# Fitting a nanobody to a KTSC domain

How do you grip a surface where oily and charged groups sit side by side? This site, on a KTSC domain-containing protein from Acidobacteriota, mixes aromatic rings and a leucine with lysines, glutamates and exposed backbone. A binder has to cover the greasy parts without stranding the polar ones.

Target: MPSTVIAAMHYDAASHVLTIVYRGKRGVYHYFEVPPEEYAAFRAATSKGTYLNEIFKPKGYLFERQKASASG

Starting nanobody: QVQLVESGGGLVQAGGSLRLSCTASGYTVSDNAHAWYRQAPGKERELVAAITKLGRISYADSVKGRFTISRDNTKNTVSLQMDSLKPEDTAVYYCNANLFDKDTGDLSSFWGQGTQVTVSS

This is the structural model for those sequences.
């Protein structure tokens, strides 16, 4: 079964912004100043949902929630 | 209840200095990420400085070398030292906190009401 938490993930290497699109109504989050090595580890994780909740979120990167798009 | 209160704004001559302070209650400053944003009339809010939970610090290019973000765990505050101020630094400055609840997985964002900084030539 695909991740129950993450619908899509995009990393902008020039700005070091990681964008996570969450499933459901949680929306789109931009995480700032994410090192390339963090994204590489996240992308390589066997479970993206586990990495997100147990490794990534606890590191406390600055984030902004983008207003939900008209996709719902 | 989470609250953020900014102080330290005011009127200053170009070349001068101000120190902004953001006093947090309801959570521990060192456990979370913080940022200072600013917004001038008619302009979009912009990120000025940030400090993550692990202590990574970043600045907007326009303020590098002039502004210094710091946190004080004893006073539970986040500060922005602003040196060599320019008229273009004139804005309302907002303290922001990004909280993670490890029990629920929830992310939350909290903002102060803002403090005015005015730099005259």
């Amino acid at each position: 079964m695909p991740s129950t938490v993450i619908a899509a993930m995009h990393y902008d290497a020039a700005s070091h912004v990681l964008t996570i699109v969450y499933r459901g109504k949680r929306g789109v989050y931009h995480y700032f100043e994410v090192p390339p090595e963090e994204y590489a580890a996240f992308r390589a994780a066997t479970s993206k949902g586990t990495y997100l909740n147990e490794i990534f979120k606890p590191k406390g990167y600055l984030f902004e929630r983008q207003k939900a798009s008209a996709s719902g | 209840q989470v609250q953020l209160v900014e102080s330290g704004g005011g009127l200053v001559q170009a070349g001068g200095s101000l120190r902004l302070s953001c006093t947090a209650s309801g959570y521990t400053v060192s456990d979370n990420a913080h940022a200072w944003y600013r917004q001038a009339p008619g302009k979009e809010r912009e990120l000025v400085a940030a400090i993550t939970k692990l202590g990574r610090i970043s600045y907007a290019d326009s303020v590098k070398g002039r502004f210094t973000i710091s946190r004080d765990n004893t006073k539970n505050t986040v500060s922005l030292q602003m040196d060599s101020l320019k008229p273009e630094d004139t804005a309302v400055y907002y303290c922001n906190a990004n909280l993670f609840d490890k029990d629920t997985g929830d992310l939350s964002s909290f903002w102060g009401q803002g403090t005015q900084v005015t730099v005259s030539s």

Numbering runs sequentially along each chain, with no antibody scheme. Structures and outcomes here are all computed, so treat them as informed guesses rather than measurements. Each variant is compared with the parent, the best design so far.

## Gly105Lys/Leu107Glu

In the binder's CDR3 loop, Gly105 hydrogen-bonds through its backbone to target Lys57, while Leu107 lies against target Tyr29, Tyr31, Lys57 and Phe63. How should this variant rank against the parent?

Result: Above it in predicted binding, so it becomes the parent. Lys105 keeps the backbone bond, touches target Asn53 and forms a salt bridge with target Glu54. Glu107 leaves Tyr29 but hydrogen-bonds to Tyr31. Either new polar pairing could explain the gain.

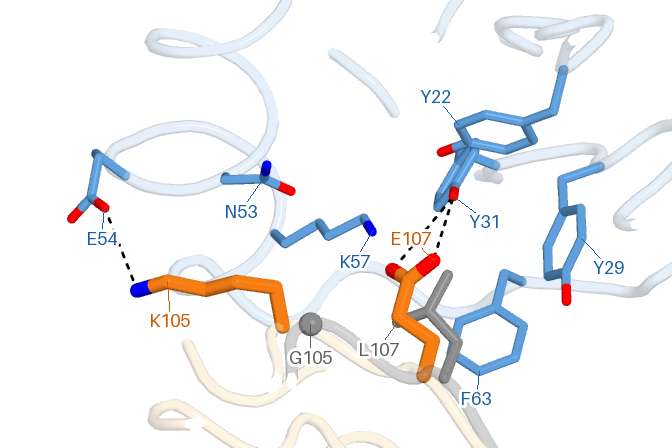
Gly105Lys/Leu107Glu near target Tyr31, Glu54 and Lys57, with old side chains gray, new ones orange and target residues blue. Only one of the repeated predictions is pictured each time, with dashes for its possible hydrogen bonds; the text counts only contacts that most of the models share.

## Leu99Val/Ser109Glu

Both CDR3 residues only graze target Phe63. Does replacing them strengthen, weaken or preserve binding?

Result: Weakens it, by this estimate. Val99 stays peripheral, while Glu109 meets Phe63 and hydrogen-bonds to the backbone of target Arg65. These added contacts do not explain the loss.

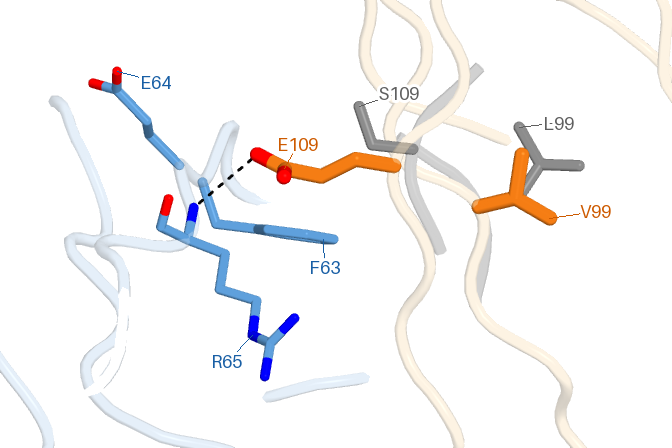
Leu99Val/Ser109Glu near target Phe63, Glu64 and Arg65.

## Asn98Ser

Asn98, in CDR3, rests on target Phe63 and hydrogen-bonds to its backbone. Is binding worse or better with serine?

Result: Better, in the model, and Ser98 carries forward. It preserves those contacts and also touches target Leu62. A smaller polar side chain probably lets the surfaces settle closer together.

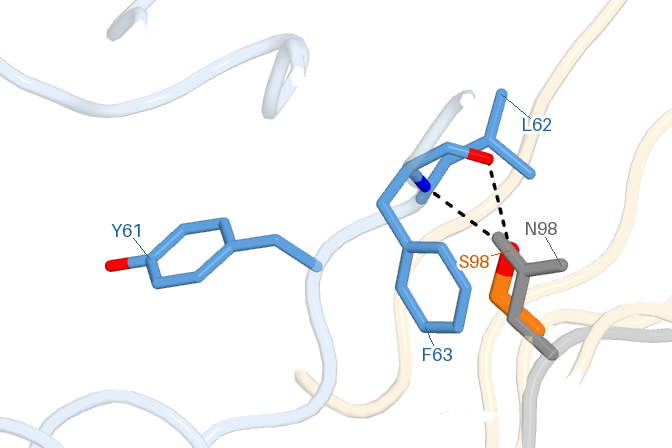
Asn98Ser beside target Tyr61, Leu62 and Phe63.

## Leu54Met/Arg56Met

In CDR2, Leu54 brushes target Lys59, while Arg56 touches target Pro35 and hydrogen-bonds to the backbone of target Glu33. Would methionines tighten or loosen the grip?

Result: Neither, the model suggests, so the parent stays. Met54 leans on Lys59 and Met56 on Glu33, perhaps offsetting the loss of arginine's contacts.

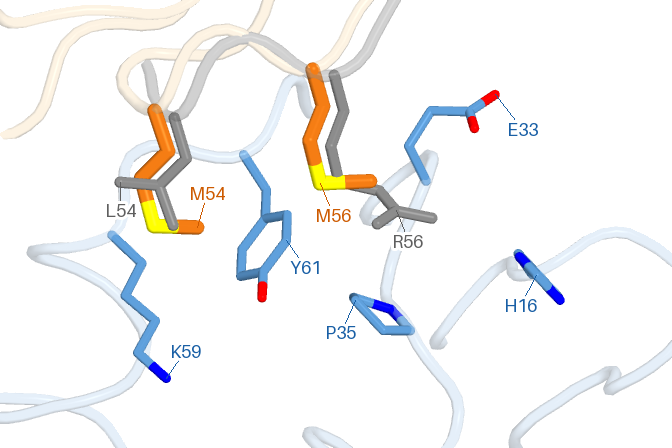
Leu54Met/Arg56Met near target Glu33, Pro35 and Lys59.

## Ser98Val/Phe100Tyr

Binder Ser98 hydrogen-bonds to the backbone of target Phe63, and nearby Phe100 covers target Lys57 and Pro58. Gain, loss or wash?

Result: A large predicted loss. Tyr100 adds a hydrogen bond to the backbone of target Asn53, but valine has no hydroxyl to maintain serine's bond. Binder Lys53 also loses its backbone bond to target Gly60, suggesting a wider shift that either substitution could cause.

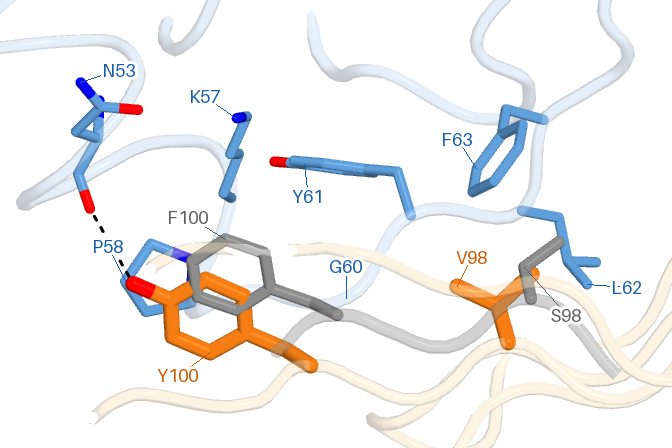
Ser98Val/Phe100Tyr near target Asn53, Lys57, Pro58 and Phe63.

## Ser98Gln/Glu107Leu

Binder Ser98 and Glu107 hydrogen-bond to the target's Phe63 backbone and Tyr31, respectively. Where should this variant rank?

Result: Far below the parent in predicted binding. Gln98 keeps its bond, but Leu107 cannot. The binder's Ala33 also leaves target Leu62, and its Lys53 leaves target Gly60. Crowding by glutamine, the missing Tyr31 bond or both may be responsible.

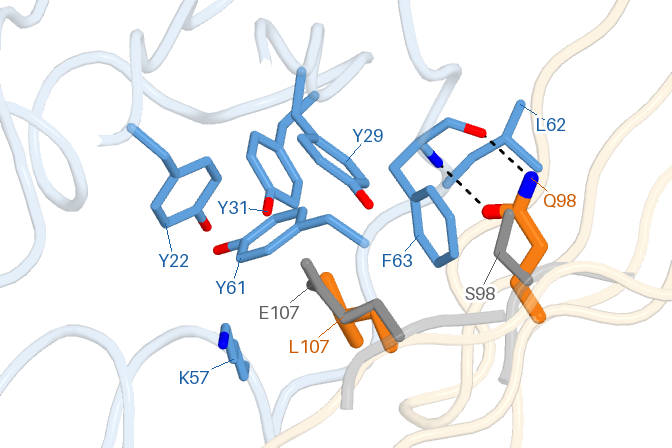
Ser98Gln/Glu107Leu near target Tyr31, Leu62 and Phe63.

## Asn32His/Thr52Asp

Asn32, in CDR1, has no stable target contact, and Thr52, in CDR2, skims several target residues, including Gly60, Tyr61 and Leu62. Is binding strengthened, weakened or preserved?

Result: Preserved, by this estimate, and neither substitution is kept. Binder Leu54 now reaches Tyr61, but His32 and Asp52 barely engage the target, which may be why little changes.

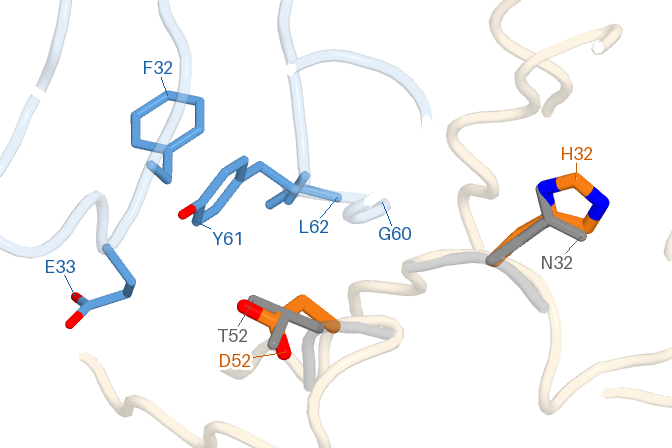
Asn32His/Thr52Asp near target Gly60, Tyr61 and Leu62.

## Ser58Asp/Leu99Tyr

Ser58, in CDR2, hydrogen-bonds to target Glu33, while binder Leu99 grazes target Phe63. Is this variant worse or better?

Result: Neither; predicted binding is about the same, and the parent stands. Tyr99 stays marginal, Asp58 puts a like charge beside Glu33, and binder Arg56 loses its contacts. That this costs so little suggests a forgiving edge of the interface.

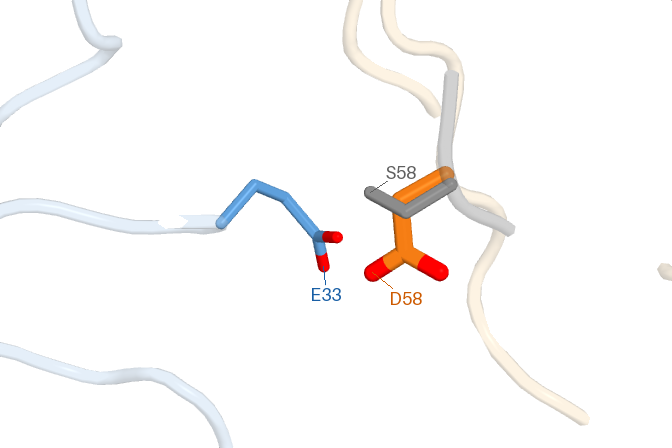
Ser58Asp beside target Glu33.

## Thr52Asp/Arg56Met

Binder Thr52 skims the target around Tyr61, and binder Arg56 holds target Pro35 and the Glu33 backbone. Would this pair tighten or loosen the grip?

Result: Tighten it, according to the model, making this the new parent. Asp52 and neighboring Leu54 now rest on Tyr61, and Met56 on Glu33. Each substitution came out level with a different partner, so the gain may depend on the combination, perhaps through a better seating of CDR2.

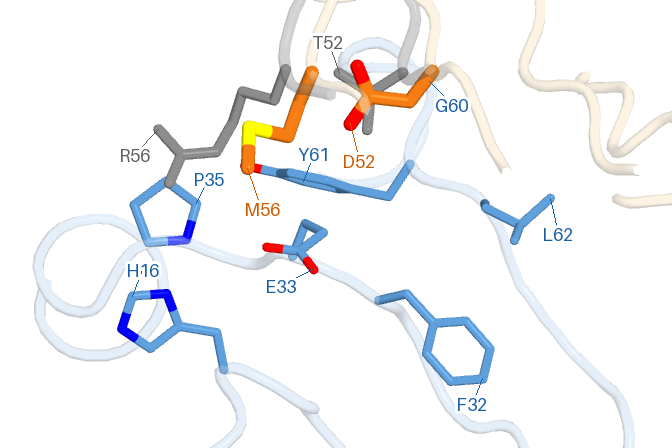
Thr52Asp/Arg56Met near target Glu33, Pro35 and Tyr61.

## Ala33Asn/Phe100Asn

Ala33, in CDR1, sits against target Leu62, and binder Phe100 covers target Lys57 and Pro58. Do asparagines bring a gain, a loss or a wash?

Result: A large computed loss, with no reliable binding position found. Both substitutions put polar amides into nonpolar contacts, plausibly giving up water for little in return.

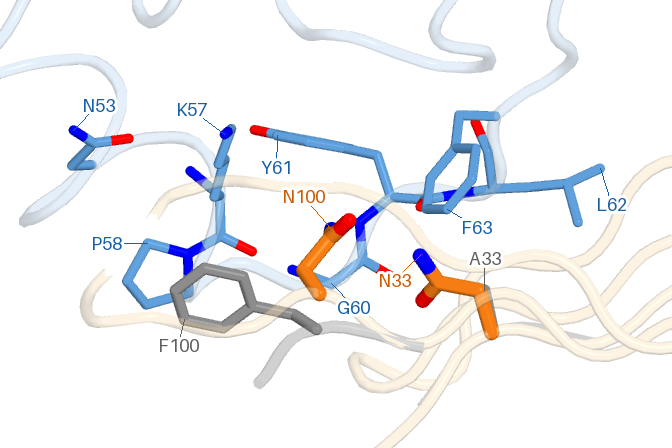
Ala33Asn/Phe100Asn laid onto the parent's pose, near target Lys57, Pro58 and Leu62.

## Lys105Leu

Binder Lys105 touches target Asn53, forms a salt bridge with target Glu54 and bonds through its backbone to target Lys57. How should leucine rank?

Result: About level in predicted binding, so lysine stays. Leu105 loses the salt bridge and keeps the rest. The charge therefore seems dispensable, as is common for ion pairs exposed to water.

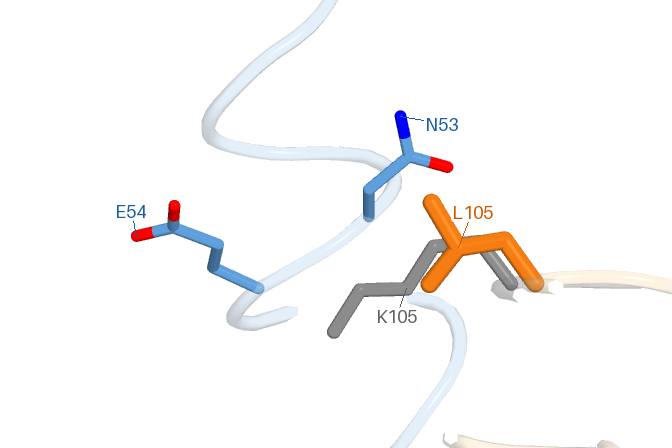
Lys105Leu beside target Asn53 and Glu54.

## Lys105Trp/Glu107Ala

Binder Lys105 lies along the target helix at Asn53 and Glu54, while binder Glu107 hydrogen-bonds to target Tyr31 and touches Lys57 and Phe63. Does this pair strengthen, weaken or preserve binding?

Result: Weakens it greatly, by this estimate, and the model cannot place the binder with confidence. Alanine is too short to replace glutamate's contacts, though tryptophan's bulk could also be the trouble.

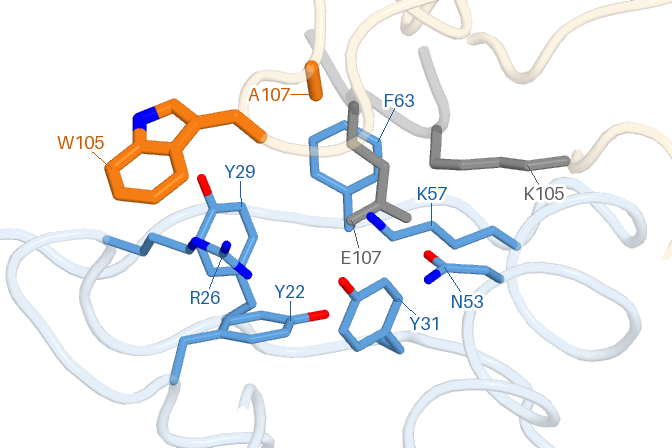
Lys105Trp/Glu107Ala near target Tyr31, Asn53, Lys57 and Phe63.

## Ser108Lys

Ser108, in CDR3, makes only glancing contact with target Phe63. Is binding worse or better with lysine?

Result: Essentially unchanged in the prediction, and serine is retained. Lys108 is just as peripheral, so its charge probably stays in solvent.

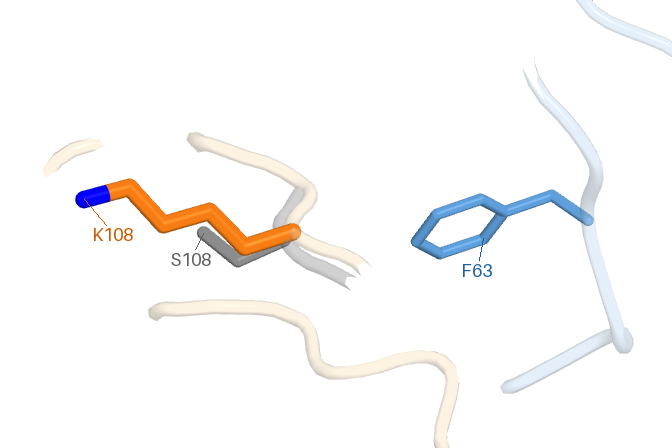
Ser108Lys near target Phe63.

## Ser98Ile/Ser109Phe

Binder Ser98 nestles against target Leu62 and Phe63, bonding to the latter's backbone, while binder Ser109 brushes Phe63. Would hydrophobic replacements tighten or loosen the grip?

Result: Loosen it sharply, the model predicts, leaving no trustworthy pose. Isoleucine removes the hydroxyl at 98, and both substitutions add bulk near Phe63, where room may be scarce.

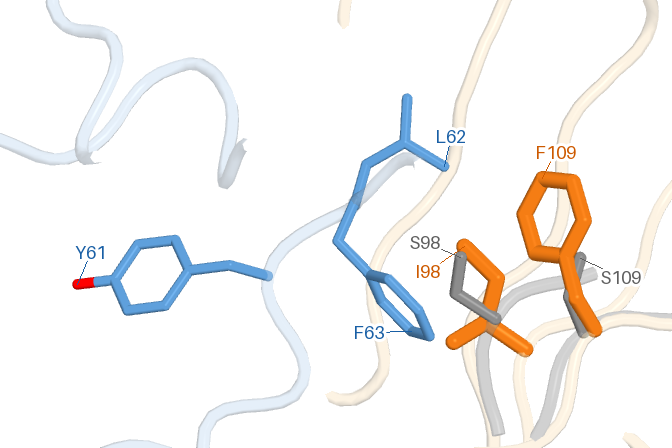
Ser98Ile/Ser109Phe near target Tyr61, Leu62 and Phe63.

## Ala33Ile/Leu54Pro

The binder's Ala33 touches target Leu62, and its Leu54 rests on target Tyr61. Gain, loss or wash?

Result: A heavy predicted loss, with the binder's placement uncertain. Isoleucine may overfill the space beside Leu62, or proline may distort CDR2.

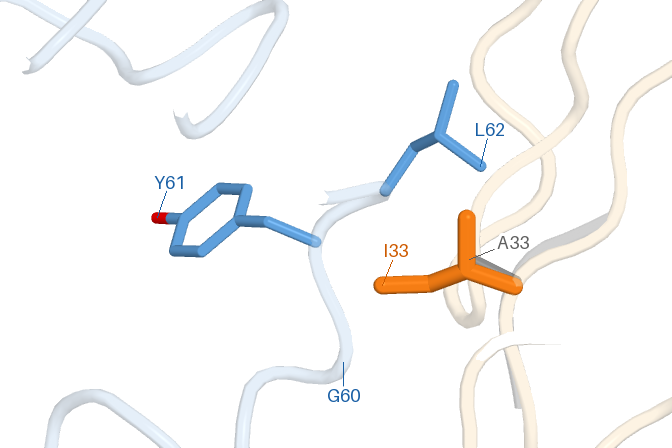
Ala33Ile laid onto the parent's pose, near target Gly60, Tyr61 and Leu62.

## Lys53Tyr/Phe100Trp

Lys53, in CDR2, lies along target Lys59 and Gly60 and hydrogen-bonds to the backbone at Pro58 and Gly60. Binder Phe100 covers target Lys57 and Pro58. Where should larger aromatics rank?

Result: Far below the parent in the prediction, with no dependable pose. Tyrosine lacks lysine's flexible, amine-tipped chain, and tryptophan may not fit where phenylalanine does. Either could be the cause.

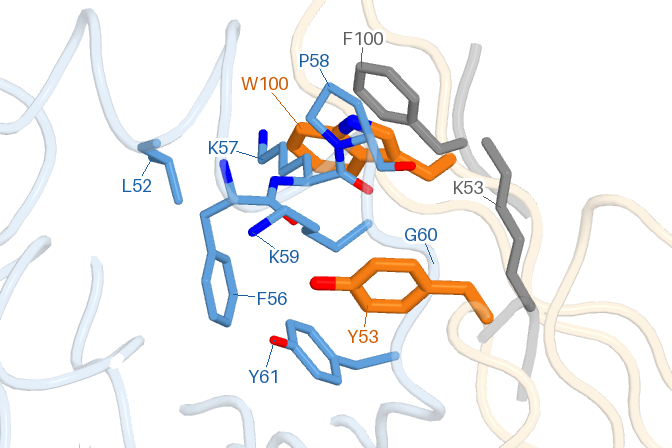
Lys53Tyr/Phe100Trp laid onto the parent's pose, near target Lys57, Pro58, Lys59 and Gly60.

## Lys105Arg/Ser109Phe

Binder Lys105 pairs with target Glu54, and binder Ser109 grazes target Phe63. Is binding strengthened, weakened or preserved?

Result: Greatly weakened, by this estimate. Arg105 reproduces lysine's contacts. Phe109 presses on target Phe63 and Glu64, while binder Leu47 comes away from target Leu62. That makes Phe109 the likelier culprit, although it is never tested alone.

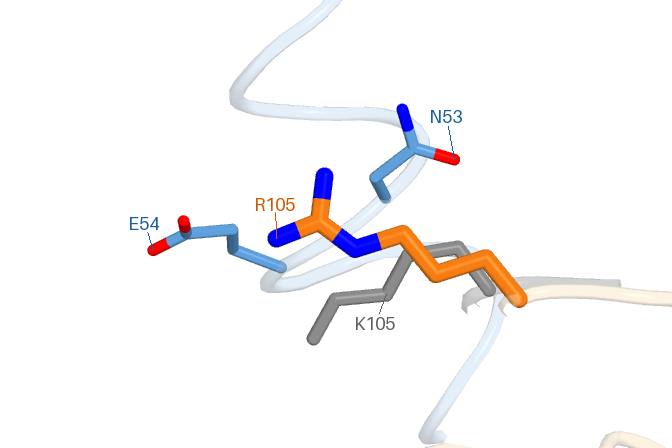
Lys105Arg beside target Asn53 and Glu54.

## What this target wants

The best design carries Thr52Asp/Arg56Met/Asn98Ser/Gly105Lys/Leu107Glu. It is predicted to bind far better than the starting nanobody, with a confidently modelled interface.

Final nanobody: QVQLVESGGGLVQAGGSLRLSCTASGYTVSDNAHAWYRQAPGKERELVAAIDKLGMISYADSVKGRFTISRDNTKNTVSLQMDSLKPEDTAVYYCNASLFDKDTKDESSFWGQGTQVTVSS

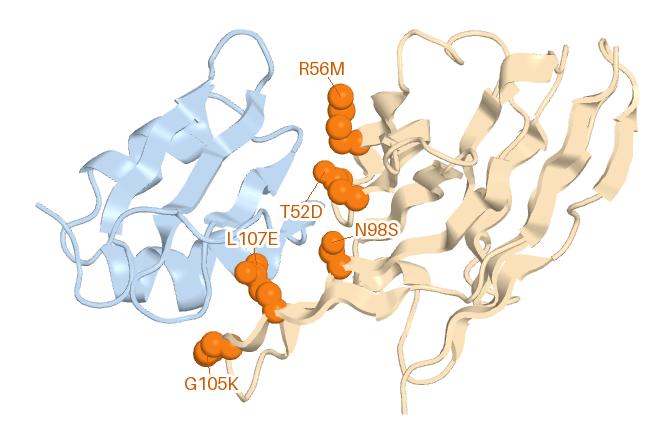
The final complex, with the target pale blue, the binder pale orange and side chains that differ from the start as orange spheres.

The predictions favor a snug nonpolar seat for target Leu62, formed by binder Ala33, Ala35 and Leu47, with binder Tyr37 hydrogen-bonding to target Glu64. In CDR3, they favor a small polar serine at 98 to bond with the target's Phe63 backbone, phenylalanine at 100 over target Lys57 and Pro58, and glutamate at 107 to reach target Tyr31. Binder position 105 accepts lysine or leucine.

In CDR2, the predictions favor keeping Lys53 against the target backbone and combining Asp52 with Met56. Binder positions 32, 58 and 108 appear tolerant but offer no gain here.

Avoid enlarging binder positions 33, 98 and 109, replacing Phe100, or giving up Glu107. These warnings come from paired substitutions, so individual blame is uncertain, but extra contacts alone clearly do not ensure better predicted binding.